Nanobody recognition of a YdhG-like protein

The starting design was a 125-residue nanobody modelled against a YdhG-like domain-containing protein from Saccharospirillum salsuginis. All structures and effects described here were computed by prediction, and none was measured. Residues are numbered sequentially along each chain, without an antibody numbering scheme.

Target: MGQLALDWYRQAYACGGDITEVMHDGQPTLCVEGAAFVYVDVFSAHANLGFFQGAELPDPSNLLEGKGRFMRHVKLRVGAEVDEAALRELILAAYDDVKTRLKLDADV

Starting nanobody: QVQLVESGGGSVQAGGSLRLSCAASGKTSRIATMGWFRQAPGKEREGVAALNWDTGSTYYADSVKGRFTVSLDNAKNTVYLQMNSLKPEDTALYYCAAGPVYLWNPRLEKNYKYWGQGTQVTVSA

CDR3 supplied much of the interface. Its Y102 and W104 paired backbone to backbone with target A36 and G34, while V101 lay against target A35 and R101, and N111 hydrogen-bonded to the backbone of target E33. CDR1 and CDR2 met the target loop from G68 to M71, whose backbone formed hydrogen bonds with binder D54. Each variant was compared with the baseline, the best design up to that point, and mutations always refer to the binder.

1. Y59→E + V101→Q made predicted affinity fall sharply. Y59 had no stable contact, whereas V101 had rested on target A35 and R101. A longer, polar glutamine may suit that spot poorly, but the variant could not be placed reliably and the two effects were not separable.

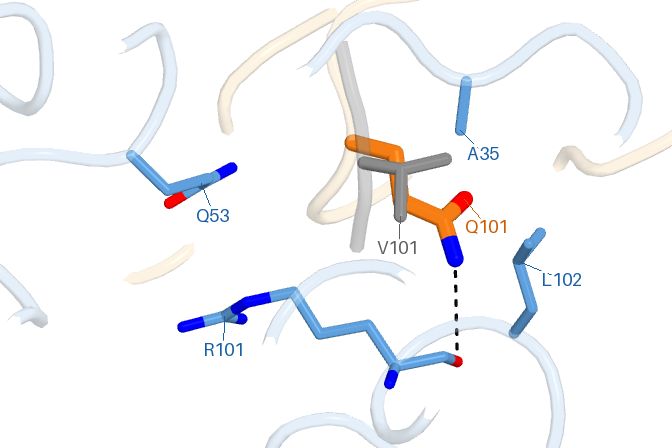
V101→Q near target A35, Q53, R101 and L102, with the old side chain gray, the new one orange and target residues blue. Only one of the repeated predictions is pictured each time, with dashes for its possible hydrogen bonds; the text follows the consensus of the predictions, so the two can differ.

2. With N111→E, predicted affinity fell. The asparagine had bonded to the backbone of target E33 and touched target L102. No dependable pose emerged, but glutamate is longer, cannot donate a side-chain hydrogen bond and would bring negative charge toward E33.

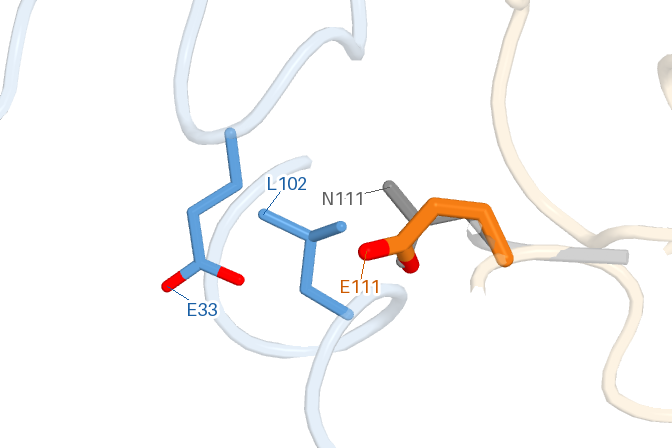
N111→E beside target E33 and L102.

3. Y59→F + N111→R lowered predicted affinity and left the binding geometry uncertain. Although the second mutation clouds the comparison, both charges had now accompanied a loss at position 111. This suggested that asparagine's short reach to the target E33 backbone mattered more than charge.

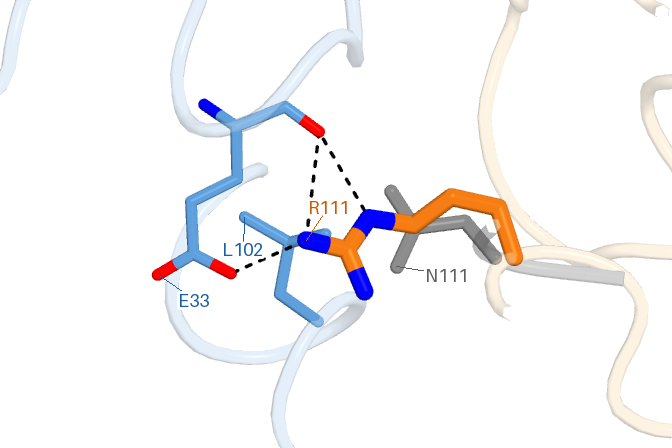
N111→R beside target E33 and L102.

4. V101→L brought a fall in predicted affinity. With no trustworthy pose, the cause can only be inferred. Leucine keeps valine's nonpolar character but is larger and branches farther out, so the space by target A35 and R101 may select for shape.

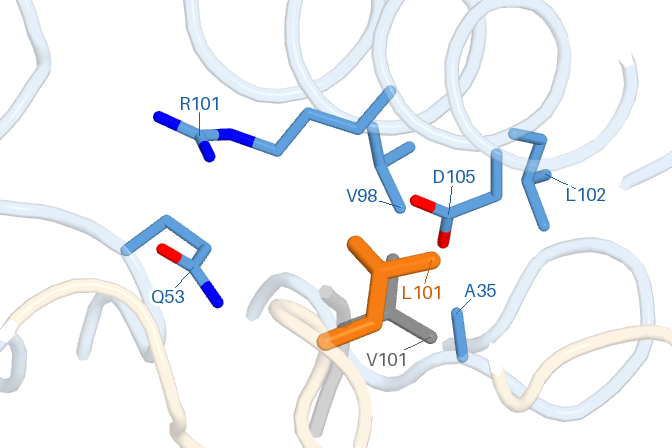
V101→L among target A35, V98, R101 and L102.

5. For L103→I + N111→R, predicted affinity fell, and the complex was poorly defined. L103 had only grazed target G34. Replacing the hydrogen-bonding N111 was the likelier cause, given the other variants at that position, though isoleucine was not tested alone.

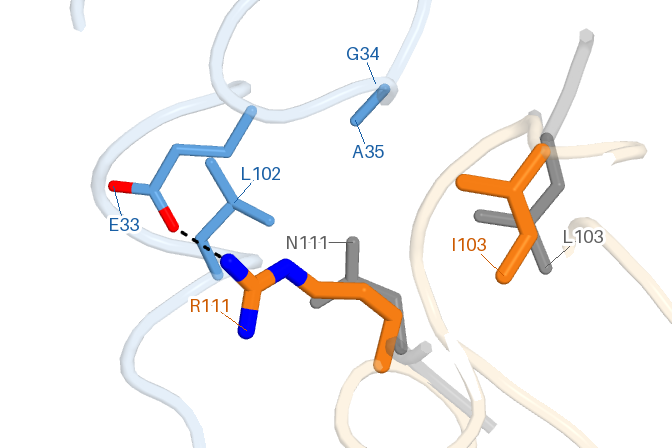
L103→I and N111→R near target E33, G34, A35 and L102.

6. K110→N + K113→R reduced predicted affinity. K110 had leaned on target E33, while K113 had bonded to the backbone of target L102 and touched A106. Removing a positive charge near E33 or enlarging residue 113 could have been responsible, but the pose was too uncertain to tell.

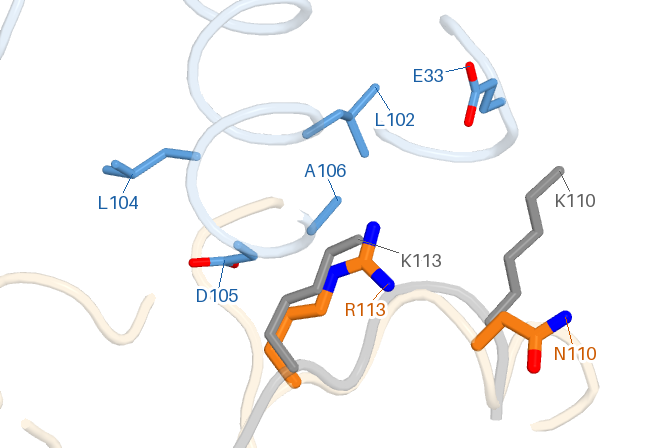
K110→N and K113→R near target E33, L102, D105 and A106.

7. Y59→Q left predicted affinity about level. Neither side chain at this CDR2 position engaged the target consistently, and the contact between binder K110 and target E33 lapsed without evident cost. This tolerance pointed toward positions 101 and 111 as the sources of the losses in variants 1 and 3. The starting design remained the baseline.

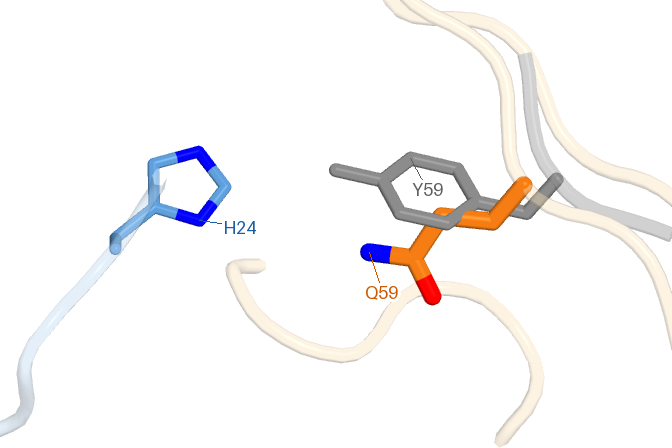
Y59→Q shown with target H24.

8. Predicted affinity under R30→T + Y114→A fell. Both original residues had merely brushed target L104, with Y114 also skimming A106. The variant had no reliable placement, and such faint contacts did not explain the loss.

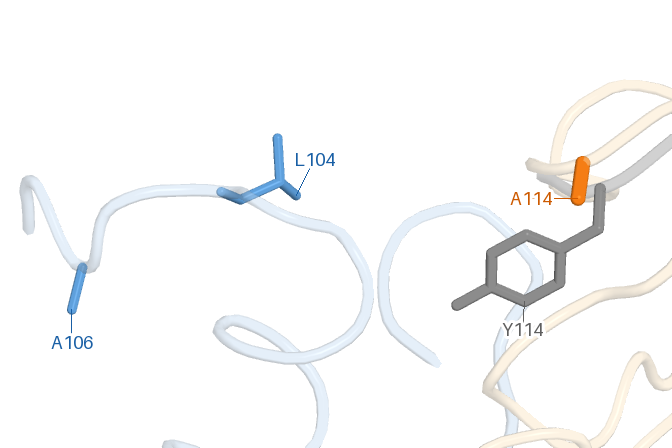
Y114→A near target L104 and A106.

9. W104→I raised predicted affinity. Tryptophan had lain against target V22, C31 and G34. Isoleucine kept V22, C31 and the backbone bond to G34, and also reached target H24 and A36. Nearby, binder Y102 gained packing against target A36, and P100 against target R101. A compact aliphatic group probably fitted this largely nonpolar patch better than the broad indole, letting the loop settle. This variant became the baseline.

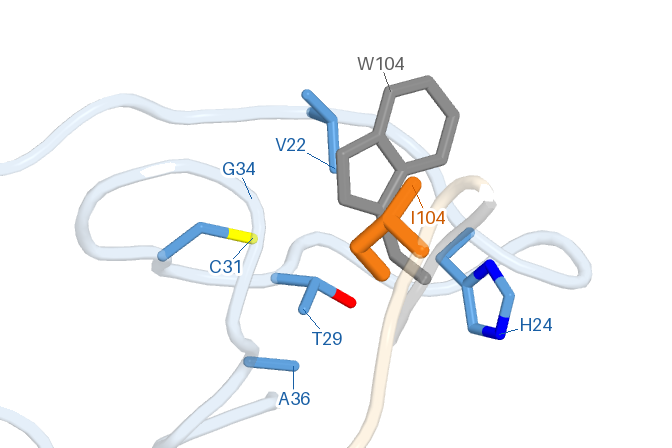
W104→I against target V22, H24, C31, G34 and A36.

10. With N52→I + P100→L, predicted affinity rose. Position 52 made no lasting contact in either form. L100 preserved the backbone bond to target R101 but gave up proline's packing on target R101 and L104. Binder S29 gained a backbone bond to target R69, while I104 lost touch with target V22. These shifts did not clearly account for the gain or assign it to either mutation, and both were carried forward.

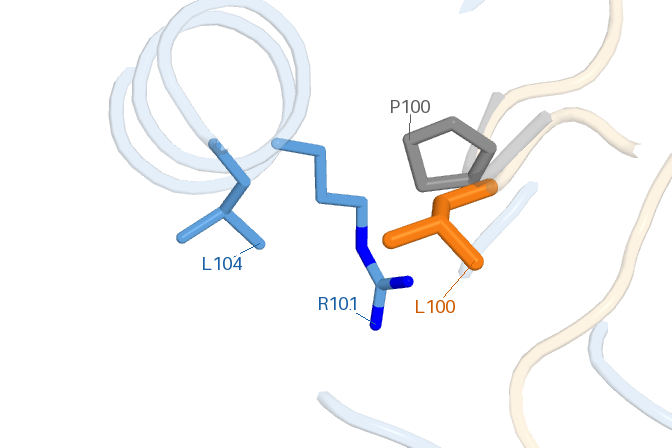
P100→L beside target R101 and L104.

11. Y102→D caused a steep fall in predicted affinity. Aspartate retained the backbone pairing with target A36 and contact with F52, and found a hydrogen bond to target Q53. It lost tyrosine's hydrogen bond to target H24 and its packing on H24 and A36. The new polar link apparently could not replace a ring that covered this surface and held a hydroxyl within reach of the histidine.

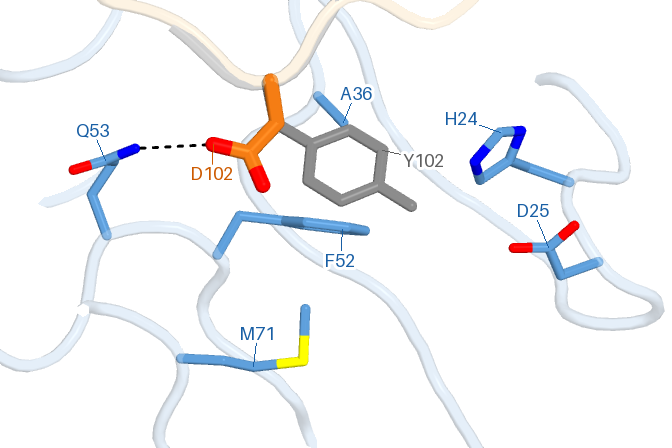
Y102→D among target H24, A36, F52 and Q53.

12. W53→R + G99→A gave a rise in predicted affinity. R53 lay against target R69 as tryptophan had, despite their like charges, and position 99 still had no regular contact. CDR1 lost its backbone bonds to target R69, but binder R30 formed a salt bridge with target E56, D54 gained packing on target F70, and I104 regained target V22. The benefit may have come from this resettling of the loops, with neither mutation isolated as its cause. The pair entered the baseline.

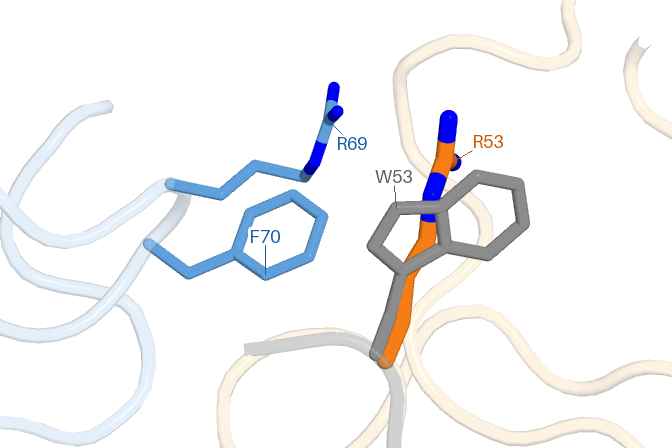
W53→R beside target R69 and F70.

13. After L100→P + R107→L, predicted affinity was little changed. Proline recovered contact with target L104 and kept the backbone bond to target R101, while position 107 stayed out of the interface. Leucine therefore seemed unnecessary at position 100 in this setting, and the baseline was retained.

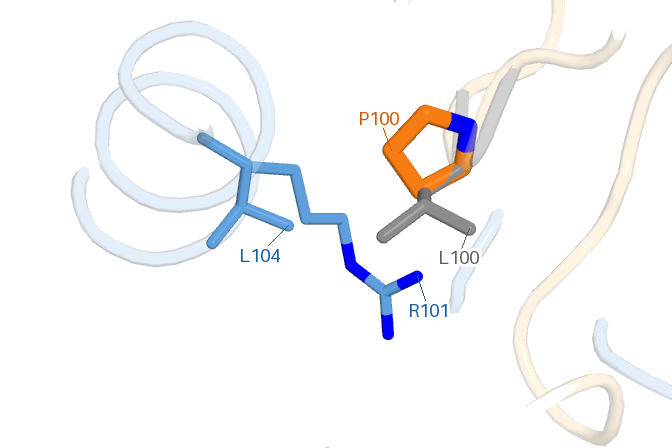
L100→P beside target R101 and L104.

14. R30→S held predicted affinity roughly steady. The salt bridge to target E56 disappeared, and serine only skimmed target F70 and R101. Arginine had also sat close to the positive charge of target R101, so the lost attraction and relieved repulsion may have cancelled.

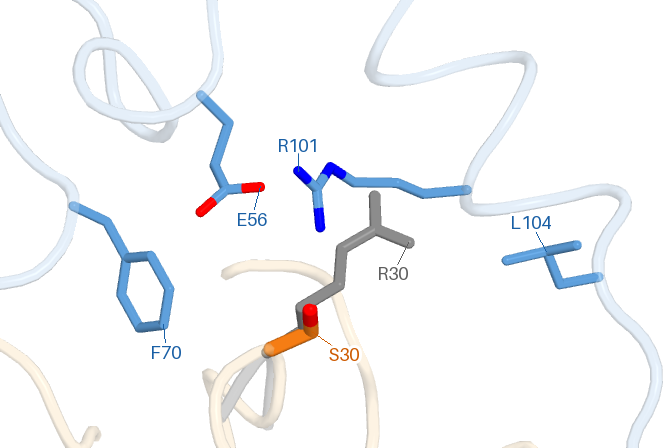
R30→S near target E56, F70 and R101.

15. L100→D + Y102→L sent predicted affinity down sharply. D100 kept the backbone bond to target R101 and packed against it. Leucine at binder position 102 kept the backbone pairing with target A36 and contact with F52 but, like aspartate before it, lost the bond to target H24 and the packing on H24 and A36. That shared loss implicated the missing tyrosine and suggested that nonpolar bulk alone was insufficient.

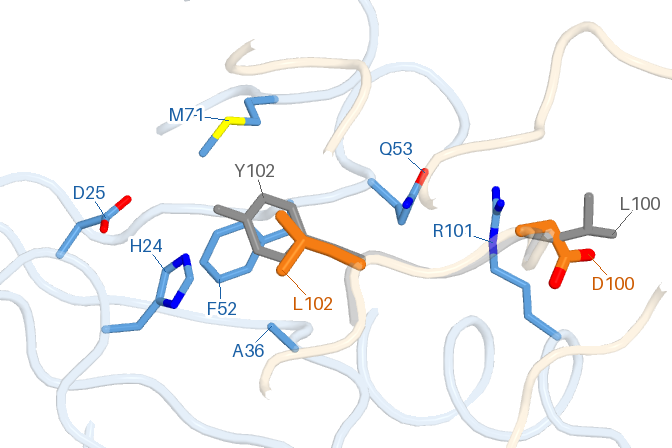
L100→D and Y102→L near target H24, A36, F52 and R101.

16. L100→D + Y114→L produced no appreciable change in predicted affinity. D100 again lay against target R101 with the backbone bond intact, and position 114 lost only a glancing contact with target D105. Aspartate thus appeared tolerable at position 100, strengthening the case against Y102→L in the preceding variant.

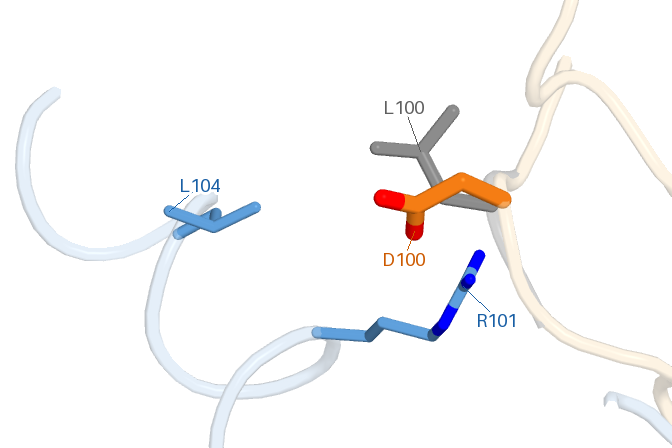
L100→D beside target R101 and L104.

17. With V101→E, predicted affinity fell steeply. Glutamate still touched target A35, R101 and L102, but brought its charge close to target D105, and binder Y102 lost its packing on target A36. Repulsion probably added to a problem of fit, since glutamine, leucine and glutamate all reach farther than valine and all accompanied losses.

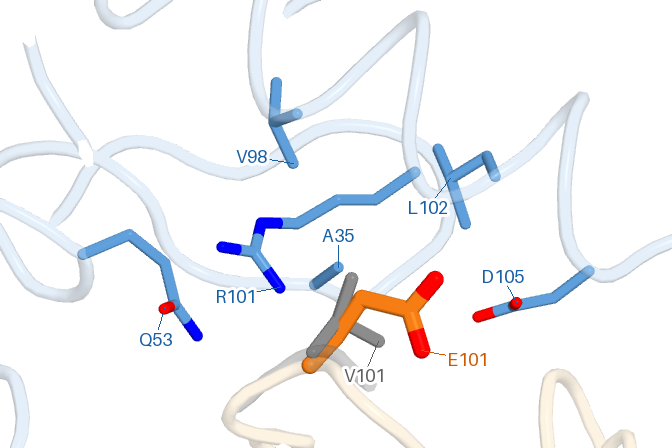
V101→E among target A35, R101, L102 and D105.

The best design overall was variant 12, which carried N52→I + W53→R + G99→A + P100→L + W104→I. It had a confidently modelled interface and a predicted affinity far above that of the starting design.

Final nanobody: QVQLVESGGGSVQAGGSLRLSCAASGKTSRIATMGWFRQAPGKEREGVAALIRDTGSTYYADSVKGRFTVSLDNAKNTVYLQMNSLKPEDTALYYCAAALVYLINPRLEKNYKYWGQGTQVTVSA

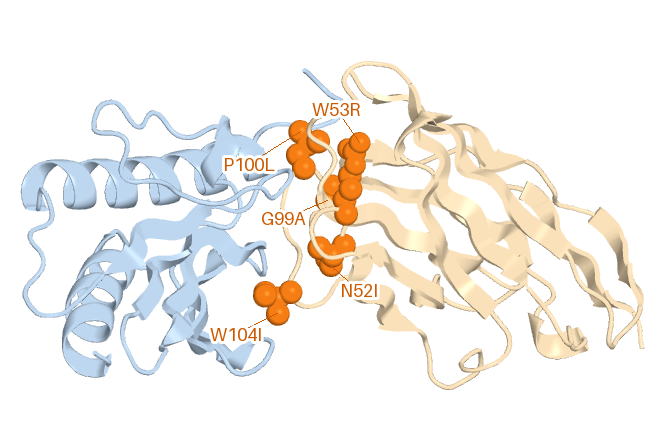
The final complex, with the target pale blue, the binder pale orange and side chains that differ from the start as orange spheres.

On this target, the predictions favored a CDR3 paired with the backbone of target G34 and A36 and fitted with closely matched side chains. The preferred binder residues were a small, branched valine at 101 against target A35, R101 and L102; tyrosine at 102 to cover target H24, A36 and F52 and bond to H24; isoleucine over tryptophan at 104 on the patch around target V22 and C31; and asparagine at 111 for the target E33 backbone. Binder D54 held the target's G68 to M71 loop in both the starting and final models, although it was never varied.

Binder positions 59 and 100 accepted varied side chains, as did 30 in the improved design, while the mutations at 52, 53 and 99 were favored only as parts of pairs. The predictions argued against longer side chains at 101, especially an acid near target D105, against replacing the tyrosine at 102, and against long, charged residues at 111.